A binder at this site had to meet two kinds of surface: a helix that mixes nonpolar side chains with arginines, and a loop that offers backbone hydrogen bonds beside acidic and hydrophobic groups. The target was a bacterial RelE/ParE family toxin from a type II toxin-antitoxin system, and the binder was a helical protein of 84 residues. All structures and binding effects were computed, not measured, and may be mistaken.

Target sequence: MAWTIDDSQPRILYNKDKHVAVTASAMSKYHEWRREIVRGTDPKNAADKVGDMHYEQLGGKHKGIYTIRLSQEHRVAFTINSTLQQVSVISIGGHFPPG

Starting binder: MTKEELIAKGRRLFRRGYRYAREGERLDMEDKFYVFAWTVVYGILHVLASDKLKELTDDELQAIIDPFERALDDIEARIRAAQQ

In silico complex, binder last:
Amino acid sequence: MAWTIDDSQPRILYNKDKHVAVTASAMSKYHEWRREIVRGTDPKNAADKVGDMHYEQLGGKHKGIYTIRLSQEHRVAFTINSTLQQVSVISIGGHFPPG
Amino acid sequence: MTKEELIAKGRRLFRRGYRYAREGERLDMEDKFYVFAWTVVYGILHVLASDKLKELTDDELQAIIDPFERALDDIEARIRAAQQ
Repeated sequence: MAWTIDDSQPRILYNKDKHVAVTASAMSKYHEWRREIVRGTDPKNAADKVGDMHYEQLGGKHKGIYTIRLSQEHRVAFTINSTLQQVSVISIGGHFPPG
Repeated sequence: MTKEELIAKGRRLFRRGYRYAREGERLDMEDKFYVFAWTVVYGILHVLASDKLKELTDDELQAIIDPFERALDDIEARIRAAQQ
């Protein structure tokens, strides 16, 4: 039973006040996480394997949305369908929800 | 080309590149290709989302898009070769 990831239509976000784009090193961390999922690992264990990604679920009206940390400025936000074992990426970069 | 046309072209390049990068994954192509292909594909998307986009002239955006298009053409050629 393999996990899949749909990152075909992510929103690209940046920190509005600092105008900091996602760096090459931050995107490298994303690609490591992504690759673990493609190889069949669930998103939480993939984050643990990459390390220091601060996997967490958002609260309130955003419950069901998860985040991992690429850098101080940049997160990835995604949802999980556990039945289909599918990760759907909402945004890459900045903070979700954007301010 | 106008900036609007270049933005639309960039979105088409992303969609095309995404398909080829996913095919490279399915074919289990080497790590070097994996990193290069996904860097190019998401590089396009980051350009299109940049807040500096509004400050670029048509010619400046063309100069940014053209290297991505050439890189995607190379990615496509590598994918087609691997499918044979």

Each trial changed the best design so far and was compared with it.

## Trial 1: Tyr18Lys

Tyr18, in the binder's first helix, hydrogen-bonded to target Asp7 and lay against Asp7 and Ser8. With lysine there, the design ranked lower and was dropped. No reliable complex was predicted, but a flexible cation was probably a poor substitute for the ring, even beside an aspartate.

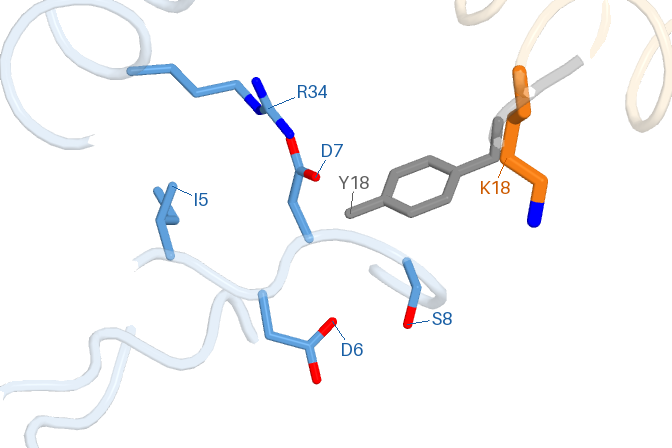
Tyr18Lys near target Asp7, Ser8 and Arg34, with the old side chain gray, the new one orange and target residues blue. Each close-up shows one of several predicted models, with close polar atoms joined by dashes; the text counts only contacts that most of the models share.

## Trial 2: Phe14His

Phe14, one turn earlier, rested on target Ser8. Histidine was expected to help and was kept. It only grazed target Ser8 and Gln9, while binder Tyr42 gained contact with target Tyr30. A smaller, polar ring may have suited this polar edge better.

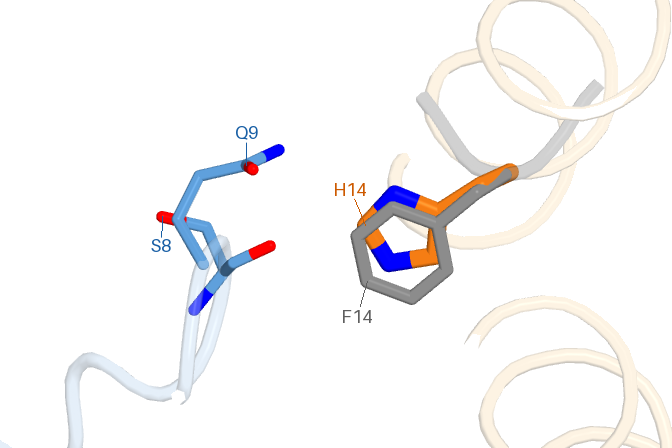
Phe14His beside target Ser8 and Gln9.

## Trial 3: Ala49Gln

Ala49, in the binder's second helix, touched target Ile12 and hydrogen-bonded through its backbone to Tyr14. Glutamine left the ranking about level and was not adopted. It bonded to the target backbone at Pro10 and Ile12, but binder Arg22, Asp31 and Tyr34 lost polar contacts, possibly cancelling the gain.

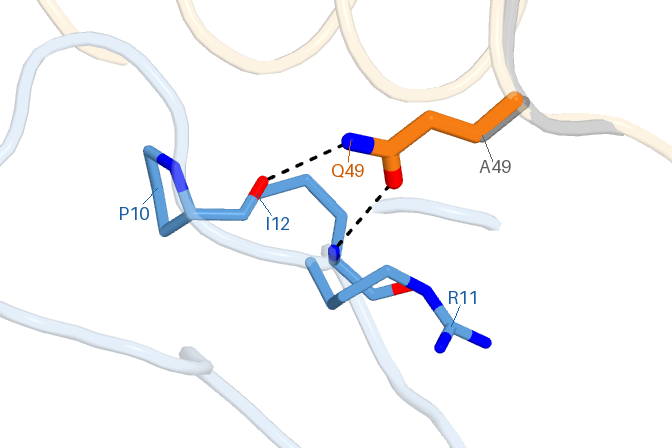
Ala49Gln near target Pro10, Arg11 and Ile12, with the old binder laid onto the new pose.

## Trial 4: Asp31Glu and Asp51Leu

Asp31, in the second helix, formed salt bridges with target Arg35 and Arg39, while Asp51, in a binder loop, contacted target Tyr14. The pair made no clear predicted difference, and neither was kept. Glu31 bridged only to target Arg35, and Leu51 lay against target His19, perhaps an even exchange of contacts.

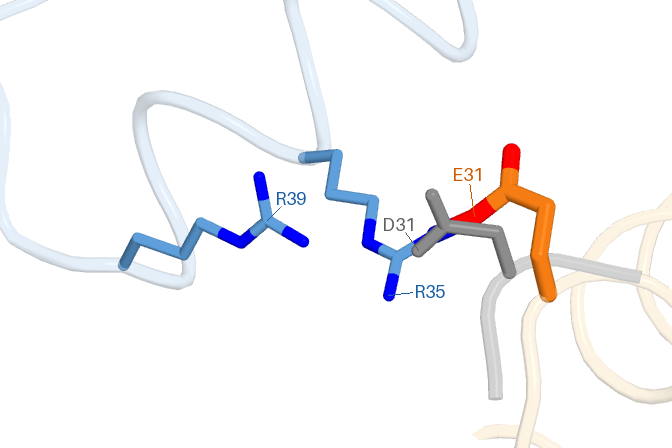
Asp31Glu with target Arg35 and Arg39.

## Trial 5: Met29Arg

Met29, in the loop between the binder's helices, hydrogen-bonded through its backbone to target Arg35. The arginine variant underperformed in silico and was discarded. Arg29 found no lasting partner, and binder Asp31 lost its bridge to target Arg39. Added positive charge near these arginines was plausibly unfavorable.

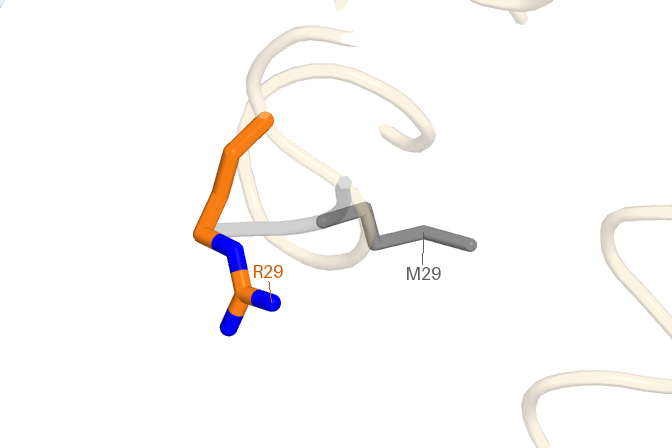
Met29Arg, with no target residue close enough to be drawn.

## Trial 6: Tyr42Gln

Tyr42, in the second helix, hydrogen-bonded to target Asp7 and nestled among Met27, Tyr30, His31 and Ile92. Glutamine made the modelled interaction much weaker, so tyrosine stayed. The variant could not be placed with confidence. Glutamine can form hydrogen bonds, but presumably could not fill the ring's space.

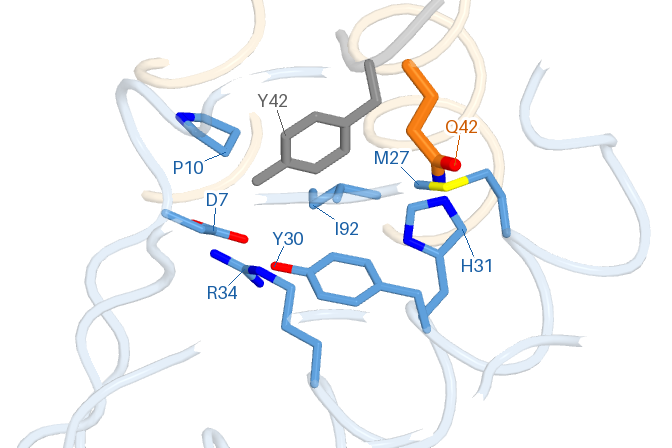
Tyr42Gln laid onto the earlier design's pose, among target Asp7, Met27, Tyr30, His31 and Ile92.

## Trial 7: Tyr34Met

Binder Tyr34, in the second helix, lay against target His31 and Arg35 and hydrogen-bonded to Arg34 and the Arg35 backbone. The methionine variant ranked far higher and became the best design so far. Met34 touched only target His31, but binder Asp31 gained a hydrogen bond to that histidine, and binder Val35 reached target Ala24 and Ser28. Although some other contacts were lost, the slimmer side chain may have let the helices fit together better.

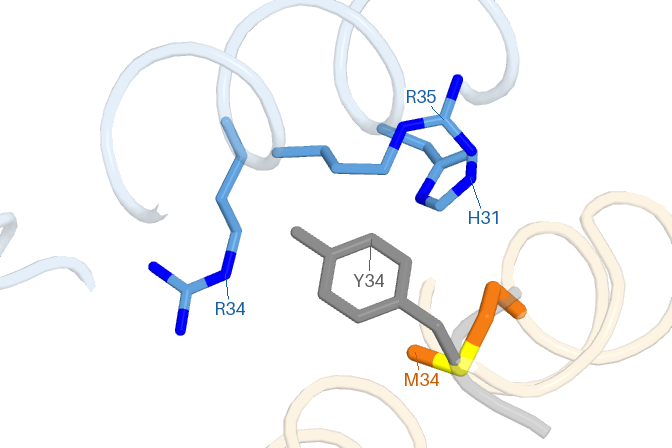
Tyr34Met beside target His31, Arg34 and Arg35.

## Trial 8: Asp31Tyr

Binder Asp31 now engaged both His31 and Arg35 of the target. Tyrosine was expected to hurt badly and was rejected. It leaned on target Glu32 instead, and binder His14, Val35 and Trp38 lost contacts. A small acid likely matched this spot in both size and charge.

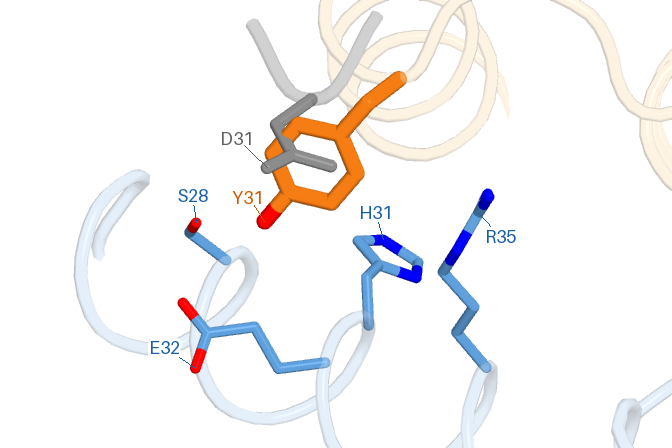
Asp31Tyr near target His31, Glu32 and Arg35.

## Trial 9: Tyr18Arg and Leu45Phe

Tyr18 contacted target Asp7 and Ser8, while Leu45, in the binder's second helix, covered target Pro10 and Ile12. Together the changes ranked far lower, and both were dropped. Without a dependable structure the cause remained unclear, although arginine, like lysine earlier, removed the ring at position 18.

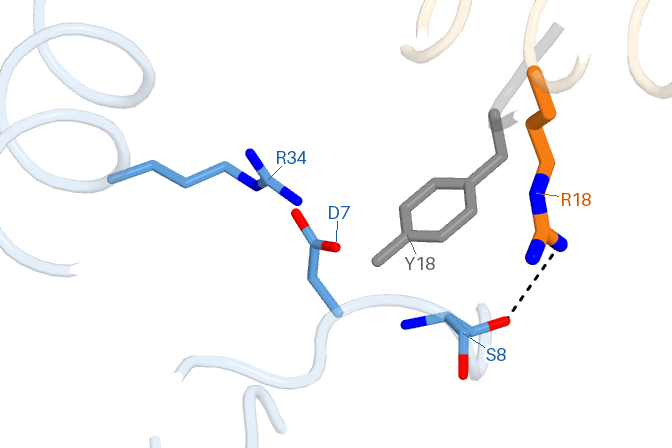
Tyr18Arg with target Asp7, Ser8 and Arg34.

## Trial 10: His46Phe and Ala49Gln

His46, in the second helix, touched target Ile12, Tyr14 and Ala21 and hydrogen-bonded to Tyr14. Binder Ala49 by now only brushed target Ile12 and Tyr14. The pair outperformed the best design so far in silico, and both changes were carried forward. Phe46 lay against target Ile12 and Tyr14, while Gln49 bonded to the target backbone at Pro10 and Ile12 and touched Arg11.

Nonpolar packing and backbone bonding may have complemented each other. Ala49Gln alone had been neutral in an earlier design, but His46Phe was not isolated, so neither could take sole credit.

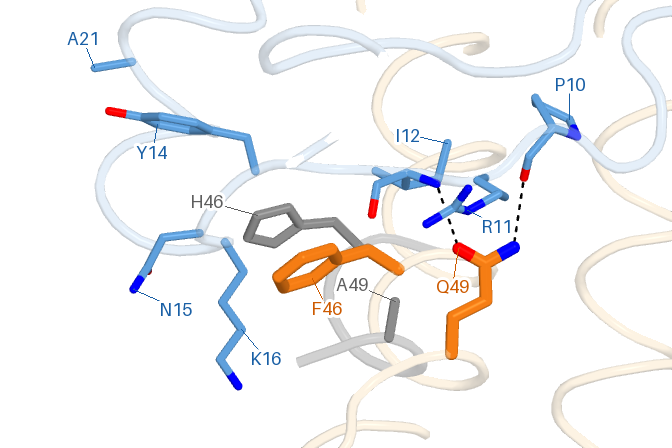
His46Phe and Ala49Gln along target Pro10, Arg11, Ile12 and Tyr14.

## Trial 11: Trp38Asp and Phe46Asn

Trp38, in the second helix, rested on target Met27 and Arg34, and binder Phe46 on target Ile12 and Tyr14. The modelled interaction became much weaker, and neither change was retained. Asp38 scarcely reached the target, whereas Asn46 kept its neighbors and added hydrogen bonds to target Asn15. Those bonds apparently could not repay the lost aromatic surface.

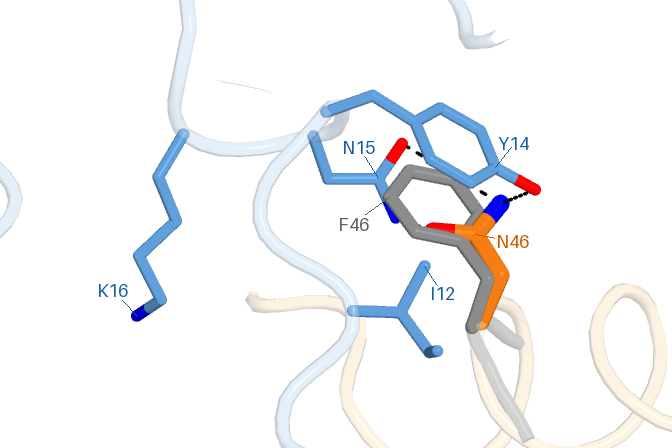
Phe46Asn near target Ile12, Tyr14 and Asn15.

## Trial 12: Met34Gln and Leu45Tyr

Met34 touched target His31, and binder Leu45 sat against target Gln9, Pro10 and Ile12. This variant underperformed severely in silico and was set aside. No trustworthy binding arrangement emerged. Added polarity at position 34, added bulk at 45, or both could have been responsible.

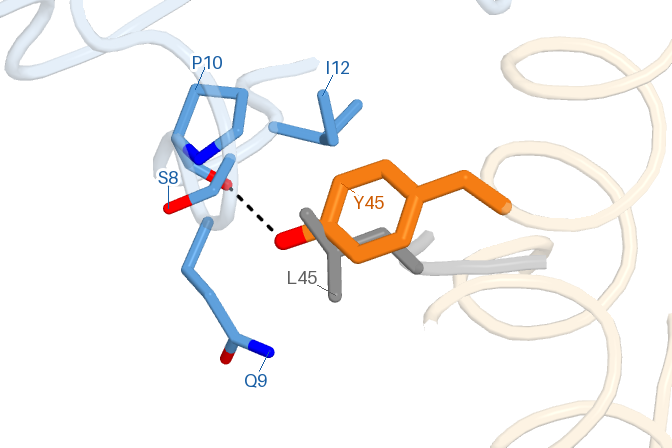
Leu45Tyr beside target Gln9, Pro10 and Ile12.

## Trial 13: Phe46Tyr

Binder Phe46 covered target Ile12 and Tyr14. Tyrosine ranked about the same, so phenylalanine remained. The new ring touched the same residues, suggesting that the hydroxyl contributed little.

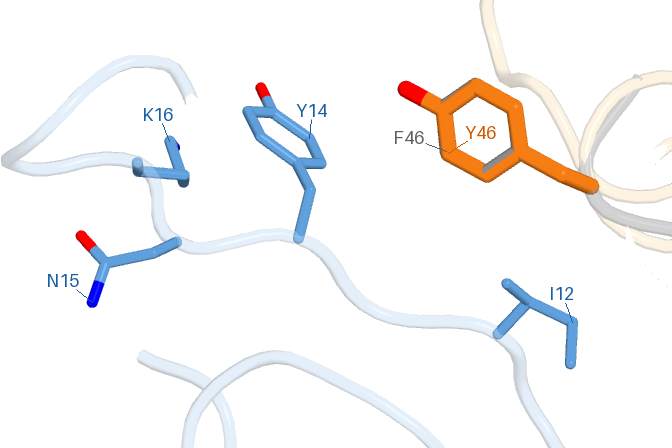
Phe46Tyr against target Ile12 and Tyr14.

## Trial 14: Val35Tyr

Val35, in the second helix, fitted against Ala24, Met27, Ser28 and His31 of the target helix. Tyrosine was expected to hurt greatly and was not kept. It reached only target Ala24 and Met27, and binder Asp31 and Trp38 lost contact with target His31 and Met27, respectively. The ring was probably too large for this close approach.

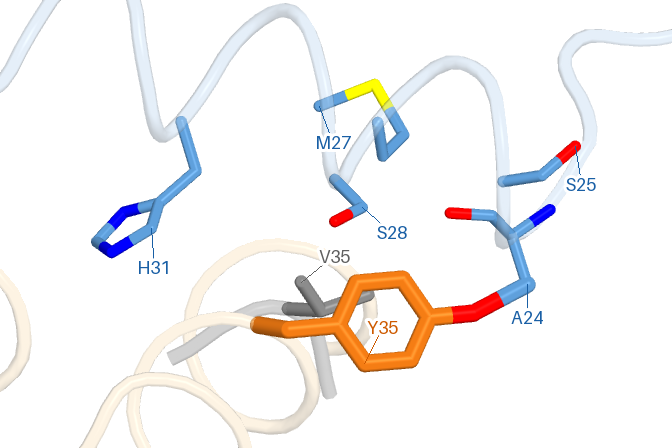
Val35Tyr among target Ala24, Met27, Ser28 and His31.

## Trial 15: Trp38Asp

Binder Trp38, lying across target Met27 and Arg34, was now changed alone. The design ranked lower, and tryptophan stayed. Asp38 made only glancing contact with target Met27 and His31, and nearby contacts were lost, consistent with a need for a broad side chain. The drop was smaller than in trial 11, implying that Phe46Asn had added a cost there.

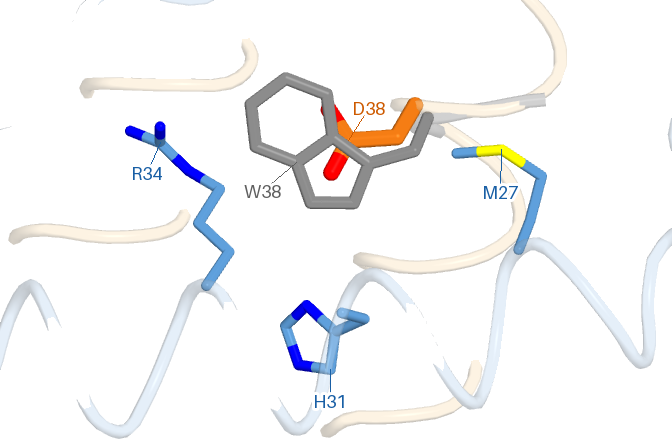
Trp38Asp near target Met27, His31 and Arg34.

## Trial 16: Trp38Met and Gln49Leu

Trp38 contacted target Met27 and Arg34, while binder Gln49 bonded to the target backbone at Pro10 and Ile12. The modelled interaction weakened sharply, and both changes were discarded. The predicted complex was too uncertain to interpret. Methionine offers less surface and leucine's side chain cannot hydrogen-bond, so either may have contributed.

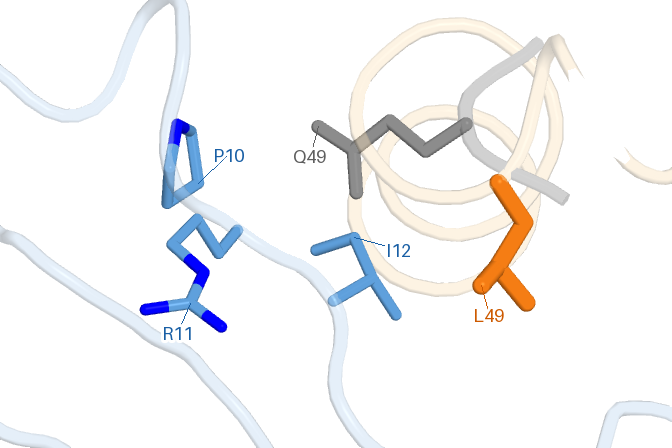
Gln49Leu laid onto the earlier design's pose, near target Pro10, Arg11 and Ile12.

## What the predictions favored

The best design overall came from trial 10. It carried Phe14His, Tyr34Met, His46Phe and Ala49Gln, ranked far higher than the start, and had a confidently predicted interface.

Final binder: MTKEELIAKGRRLHRRGYRYAREGERLDMEDKFMVFAWTVVYGILFVLQSDKLKELTDDELQAIIDPFERALDDIEARIRAAQQ

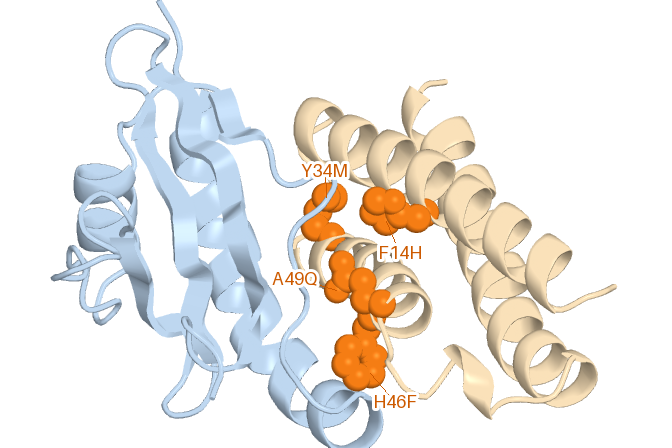
The final complex, with the target pale blue, the binder pale orange and side chains that differ from the start as orange spheres.

The binder's second helix carried most of the modelled interface. Against the target helix, the predictions favored an acid at binder position 31, methionine at 34, a compact valine at 35 and a broad tryptophan at 38. Binder Tyr42 spanned both target surfaces and, like Tyr18, combined ring packing with hydrogen bonding to target Asp7. Along the target loop, the preferred design placed histidine at binder position 14, leucine at 45 and an aromatic ring at 46, paired with a backbone-bonding glutamine at 49.

The predictions disfavored positive charge at binder positions 18 and 29, bulky tyrosines at 31, 34 and 35, and small polar replacements for the rings at 38 and 42.